Interface edits in a nanobody designed against a bacterial VapC45 protein

The starting design is a nanobody (VHH) that sits across a helix, the following loop and neighboring strands of a bacterial VapC45 PIN-like domain-containing protein. All structures and binding effects described here are computed, and experiments might show otherwise.

Target sequence: MKLLVDNNLAPRLGRGLGALFDGIHEVVHIKDKFGTGSLPDEAWIEALGKEGGWCVLSADRRIAAKKPSRDLFLRSNLIGFFPLPAVTRLPLTSLTARILYLWPVLETTAGAMDRGCFEVGIKGNRLRPIA

Starting design: EVQLVESGGGLVQPGGSLRLSCAASGVDPDYSSMGWFRQAPGKGREFVATHKRSGDSSRTNYADSVKGRFTISRDNAGNSVYLQMNSLRAEDTAVYYCLFADERLAFRREEYLYWGQGTQVTVSS

Computed backbone of the complex, before any changes:
């Protein structure tokens, strides 16, 4: 799985997961991939779509909610994981633990789906499709 | 009411072949993926292969460990998927699970991933 961690989540989350899964999964924070976190959404969405095979972890649910960004995201064949505010407000250790607990369903979704937007909730072992 | 029924597992010697089948009922096969995941004893469930269907086009994808040895195919109606497994190795021993993934927008109460019960594949000399 290739996973981009958006700028609204800590670089240490992306770097920590990248180190943990080195040689198995590619996990990178947007600042480390593009040298900046200040890219417009359209720019990094299109760049990932051109590369192919990317998933995104982002706290910005508006990407999935607003038609122009949602349509671009889905046409770019991206899979988005969008934690709820209850998850994004967790301490880094608890947020990381939640992502790792769900990791099997993240991998399954990435392997089985071309595209989609999925909500990450505070509990349970499933994702909720939102787009 | 989605149901997936796998068949074709069994015991085979190294270098042998098997063909797995999976039939889906209660599905709309358009804009969907069907495929196979496997689980070896004491390990997590891992990706094997998918056949993704999107309008008039389709795409196959394989785990690196099975490329060139396994071939996924899907019937014209799209309700059944097959995995031809050649040049089998001991490390291919696992329970193989059929997967159906609905790629349309699913709303709050619908699942998007459906699993079969699994079929055992054992590669042993």
């Amino acid at each position: 799985m290739k996973l981009l961690v958006d700028n609204n989540l800590a670089p240490r989350l992306g770097r920590g997961l990248g180190a943990l899964f080195d040689g198995i999964h590619e996990v990178v924070h947007i600042k480390d991939k593009f040298g900046t976190g200040s890219l417009p959404d359209e720019a990094w969405i299109e760049a990932l779509g051109k590369e192919g095979g990317w998933c995104v972890l982002s706290a910005d649910r508006r990407i999935a909610a607003k038609k122009p960004s949602r349509d671009l995201f889905l046409r770019s064949n991206l899979i988005g994981f969008f934690p709820l505010p209850a998850v994004t407000r967790l301490p880094l250790t608890s947020l990381t633990a939640r992502i790792l607990y769900l990791w099997p369903v993240l991998e399954t979704t990435a392997g089985a789906m071309d595209r989609g937007c999925f909500e990450v909730g505070i509990k349970g072992n499933r994702l909720r499709p939102i787009a | 009411e989605v149901q997936l029924v796998e068949s074709g597992g069994g015991l085979v010697q190294p270098g042998g072949s098997l063909r797995l089948s999976c039939a889906a009922s209660g599905v709309d096969p358009d804009y969907s993926s069907m495929g196979w995941f496997r689980q070896a004893p004491g390990k997590g469930r891992e990706f094997v292969a998918t056949h993704k269907r999107s309008g008039d086009s389709s795409r196959t994808n394989y785990a690196d460990s099975v490329k060139g040895r396994f071939t996924i195919s899907r019937d014209n109606a799209g309700n059944s998927v097959y995995l031809q497994m050649n040049s089998l190795r001991a490390e291919d021993t696992a329970v193989y699970y059929c997967l159906f993934a609905d790629e349309r927008l699913a709303f709050r109460r619908e699942e998007y991933l459906y699993w079969g019960q699994g079929t055992q594949v054992t590669v042993s000399s």

Numbering is sequential along each chain, not by an antibody scheme. On the target helix, binder Phe37, Leu113 and Trp115 gather around Thr108, while binder Phe47 meets Gly111 and binder Ser33 and Leu99 meet Ala112. Binder Tyr112 hydrogen-bonds to target Thr109 and lies against target Met113, Phe118, Leu127 and Pro129. Salt bridges join binder Lys52 and Arg59 to target Asp114, binder Glu103 to target Arg115, and binder Glu111 to target Arg126. All edits are in the binder, and each variant is compared with the parent sequence, the best design up to that point.

1. S33N/L113P is predicted to impair binding. In the parent sequence, Ser33 of CDR1 hydrogen-bonds to the backbone of target Ala112, and Leu113 of CDR3 rests on target Thr108. The variant cannot be placed reliably on the target. Proline may distort the base of CDR3, but the effects of the two edits cannot be separated.

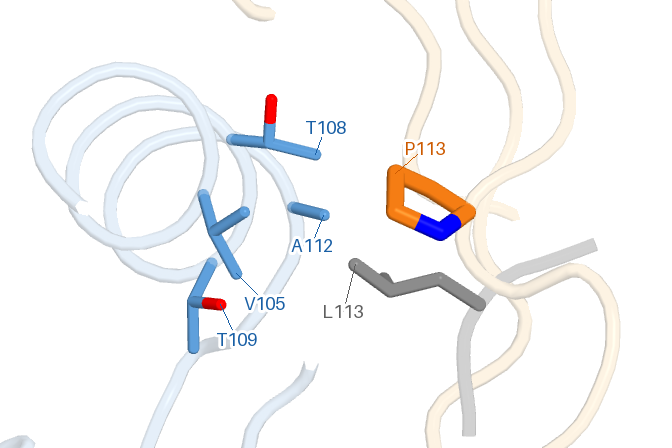
L113P beside target Val105, Thr108, Thr109 and Ala112, with the old side chain in gray, the new one in orange and target residues in blue. The close-ups each come from a single predicted structure, whose polar contacts are dashed; the text counts only contacts that most of the models share.

2. L113F ranks lower than the parent sequence. The leucine against target Thr108 becomes a larger, more rigid side chain, and no dependable binding geometry emerges. Hydrophobicity alone appears insufficient here, and shape probably matters too.

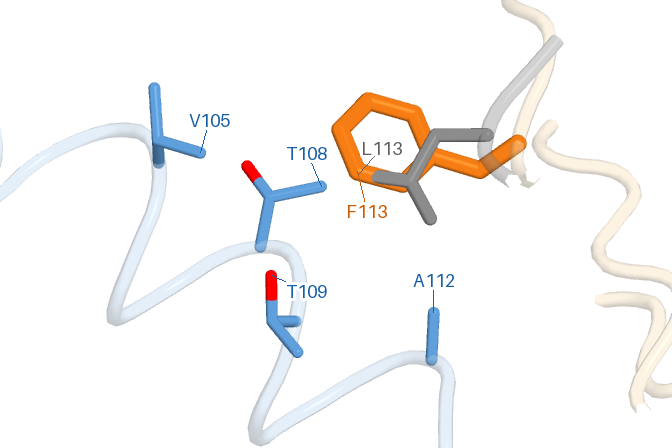
L113F with target Val105, Thr108, Thr109 and Ala112.

3. K52L is computed to be unfavorable. Lys52 of CDR2 forms a salt bridge with target Asp114 and a hydrogen bond to the backbone of target Met113. A leucine side chain can make neither, which may explain the result in this background, although the variant's placement is too uncertain to tell.

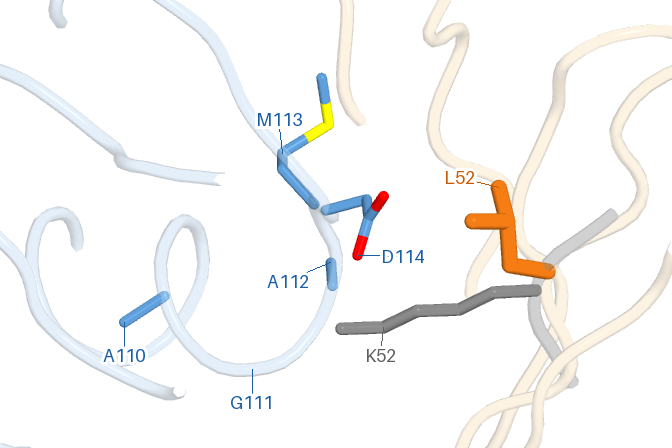
K52L alongside target residues Ala110 through Asp114.

4. R109G is predicted to improve binding. Arg109 of CDR3 has no stable partner on the target, whereas glycine just grazes target Pro129. Contacts also shift elsewhere: binder Lys52, Leu99 and Glu103 gain packing against target Ala112, Thr108 and Arg115, respectively, while binder Phe47, Lys52 and Glu103 lose it against target Gly111, Asp114 and Met113. Glycine's small size or backbone freedom may let CDR3 settle differently. This variant becomes the parent sequence.

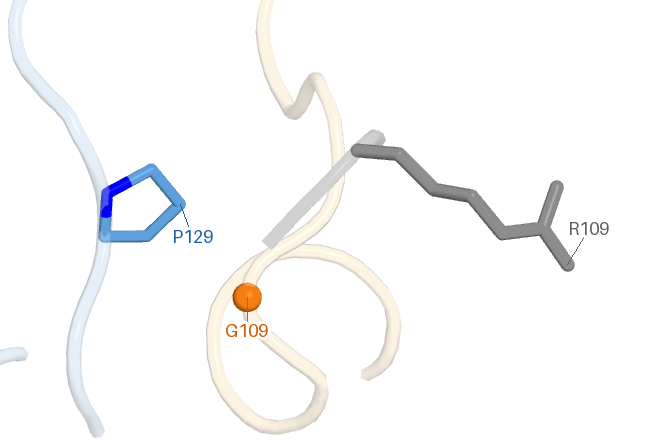
R109G near target Pro129, with the two binders superposed.

5. L113T ranks lower. The shorter, polar threonine does not maintain leucine's contact with target Thr108, and the packing contacts lost in variant 4 return without making up the difference. Together with variant 2, this suggests that leucine's reach and shape suit this face of the helix.

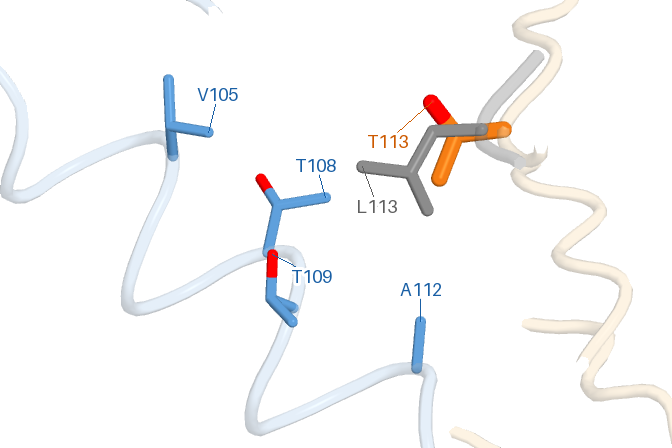
L113T facing target Val105, Thr108, Thr109 and Ala112.

6. G109R/E110D is computed to be strongly unfavorable. Binder Gly109 and Glu110 both lie at the edge of target Pro129, and their replacement leaves the complex poorly defined. Restoring arginine undoes the edit of variant 4 and plausibly contributes, but the effect of shortening Glu110 is not isolated.

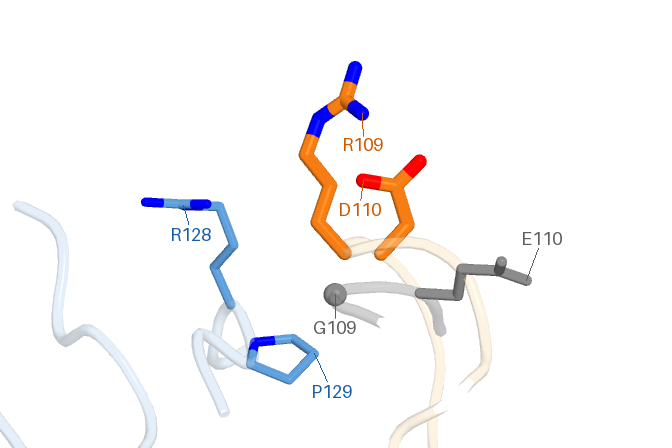
G109R/E110D in superposition near target Arg128 and Pro129.

7. S33R is predicted to impair binding. Like serine, arginine contacts target Ala112 and hydrogen-bonds to its backbone, and it adds a salt bridge to target Asp114. However, binder Lys52 loses its packing against target Ala112 and its hydrogen bond to target Met113, and now lies near the like charge of target Arg115. Binder Leu99 also leaves target Thr108. The added salt bridge seems not to repay the disturbance caused by a long, positive side chain.

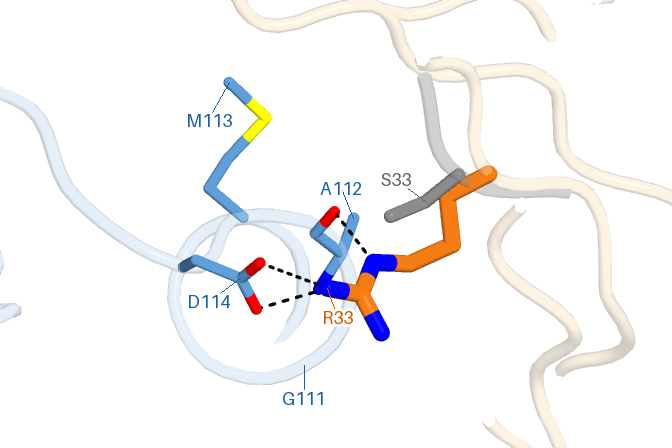
S33R beside target Gly111, Ala112, Met113 and Asp114.

8. F107Y/G109E ranks far lower. In the parent sequence, Phe107 of CDR3 leans on target Ala131 and Gly109 brushes target Pro129. The variant has no trustworthy docked arrangement. A charged side chain in place of glycine may disrupt the loop, though this pair alone cannot show which edit is responsible.

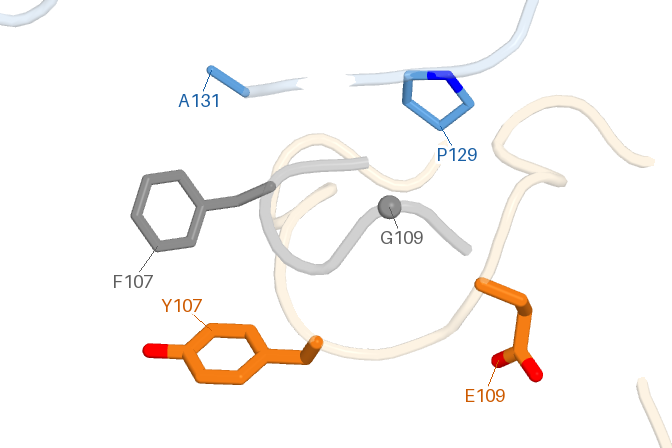
F107Y/G109E in superposition near target Pro129 and Ala131.

9. S33G/F107Y is computed to be favorable. Tyr107 keeps the contact with target Ala131 and also reaches Leu74 on a target helix. Gly33 gives up serine's hydrogen bond and only skims target Ala112, while binder Lys52, Ala101 and Glu103 gain packing against target Met113. Tyrosine's longer reach, the room left by glycine, or both may help. The result also points to G109E as the likelier liability in variant 8. Both S33G and F107Y are carried forward.

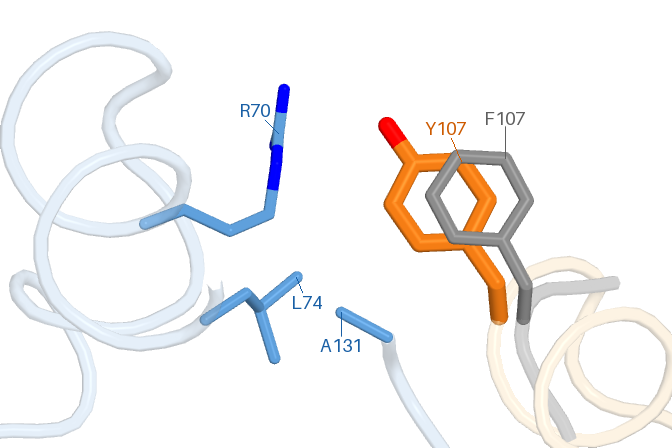
F107Y with target Arg70, Leu74 and Ala131.

10. R59E/Y112M is predicted to impair binding severely. Arg59 of CDR2 pairs with target Asp114, so glutamate would be expected to turn attraction into repulsion. Methionine lacks the hydroxyl and ring of binder Tyr112, which hydrogen-bonds to target Thr109 and covers target Met113, Phe118 and Pro129. Either loss could matter, and the variant's own contacts cannot be assigned.

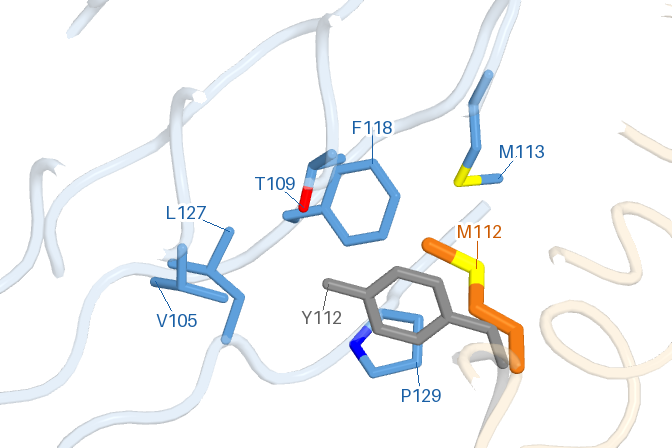
Y112M in superposition among target Thr109, Met113, Phe118, Leu127 and Pro129.

11. G109L ranks far lower. Glycine makes only a glancing contact with target Pro129, yet with leucine the binder has no well-defined position. So slight a contact does not explain the result, which more likely reflects a need for space or for a backbone conformation available to glycine.

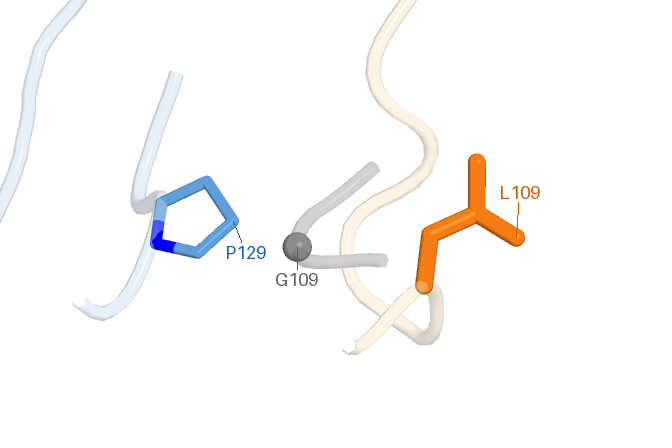
G109L in superposition next to target Pro129.

12. T50N/G109F is computed to be highly unfavorable. Thr50 of CDR2 hydrogen-bonds to the backbone of target Gly111, and the modelled complex is too uncertain to show whether asparagine can do likewise. Given variant 11, a bulky replacement for Gly109 near target Pro129 could account for the drop, leaving the effect of T50N unknown.

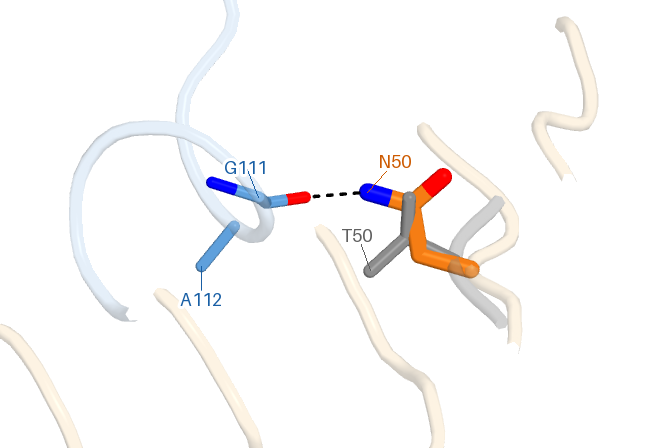
T50N beside target Gly111 and Ala112.

13. Y107V is predicted to impair binding. Valine still touches target Ala131 but falls short of target Leu74. Binder Ala106 also loses contact with target Phe118, and binder Glu103 loses a hydrogen bond to the backbone of target Asp114. The large ring may both span this surface and steady the nearby part of CDR3.

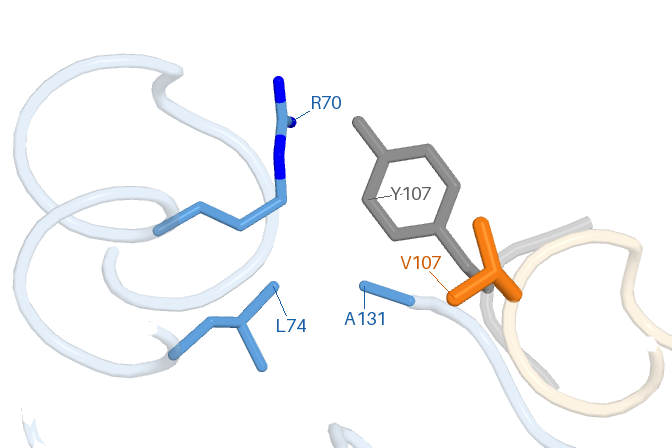
Y107V with target Arg70, Leu74 and Ala131.

14. A106D/Y112L ranks far below the parent sequence. Binder Ala106 and Tyr112 both lie against target Phe118, and no reliable placement is found once they are replaced. Aspartate would bring a charge to a nonpolar patch, while leucine would forfeit the aromatic ring and the hydrogen bond to target Thr109. As in variant 10, the cost of replacing tyrosine is not isolated.

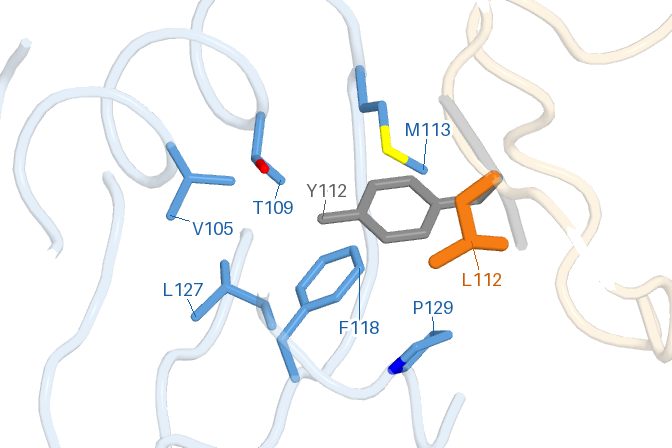
Y112L in superposition among target Thr109, Met113, Phe118, Leu127 and Pro129.

15. K52L, made in the current parent sequence, ranks higher. Leucine keeps lysine's packing against target Ala112, Met113 and Asp114 but gives up the salt bridge and the hydrogen bonds to the backbone of target Ala110 and Met113. Binder Thr50 and Ala106 gain packing against target Ala112 and Pro129, respectively, and binder Asn61 hydrogen-bonds to the backbone of target Gly111. Binder Glu103 loses contact with target Met113 and its hydrogen bond to target Asp114, but also escapes that aspartate's like charge. The contrast with variant 3 suggests that the intervening edits reseat the interface so that nonpolar packing suffices here. The edit is retained.

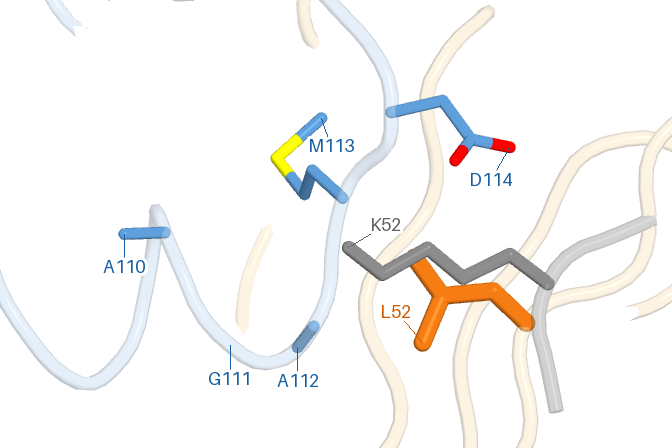
K52L alongside target Ala110, Gly111, Ala112, Met113 and Asp114.

The best design overall is variant 15, S33G/K52L/F107Y/R109G relative to the start. It ranks far higher than the starting design, and its interface is predicted with confidence.

Final design: EVQLVESGGGLVQPGGSLRLSCAASGVDPDYSGMGWFRQAPGKGREFVATHLRSGDSSRTNYADSVKGRFTISRDNAGNSVYLQMNSLRAEDTAVYYCLFADERLAYRGEEYLYWGQGTQVTVSS

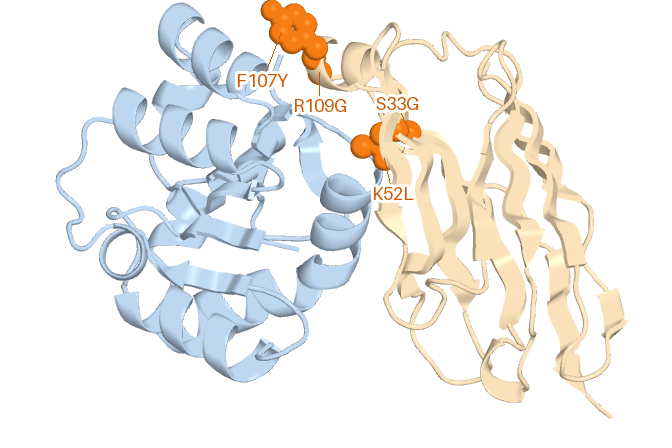
The whole final complex, with the target in pale blue, the binder in pale orange and the side chains that differ from the start as orange spheres.

For this target, the predictions favor a binder that covers the helix and adjacent nonpolar strand surface while complementing nearby charges. Hydrophobic binder residues Phe37, Leu99, Leu113 and Trp115 surround target Thr108, and polar Thr50 and Asn61 bond to the backbone of target Gly111. Binder Tyr112 and the small Ala106 cover target Phe118 and Pro129, while binder Tyr107 lies against target Arg70 and Leu74 in the final model. Binder Arg59, Glu103 and Glu111 pair with target Asp114, Arg115 and Arg126, respectively.

Within the binder, the predictions favor glycine at 109, leucine at 113, and tyrosine at 107 together with glycine at 33. Leucine at 52 is favored with the other retained edits present, but not in the starting design. They disfavor larger residues at 109, arginine at 33, valine at 107, and phenylalanine or threonine at 113. Replacing Tyr112, reversing the charge at 59 and adding a charge at 106 also appear best avoided, although that evidence comes only from paired edits.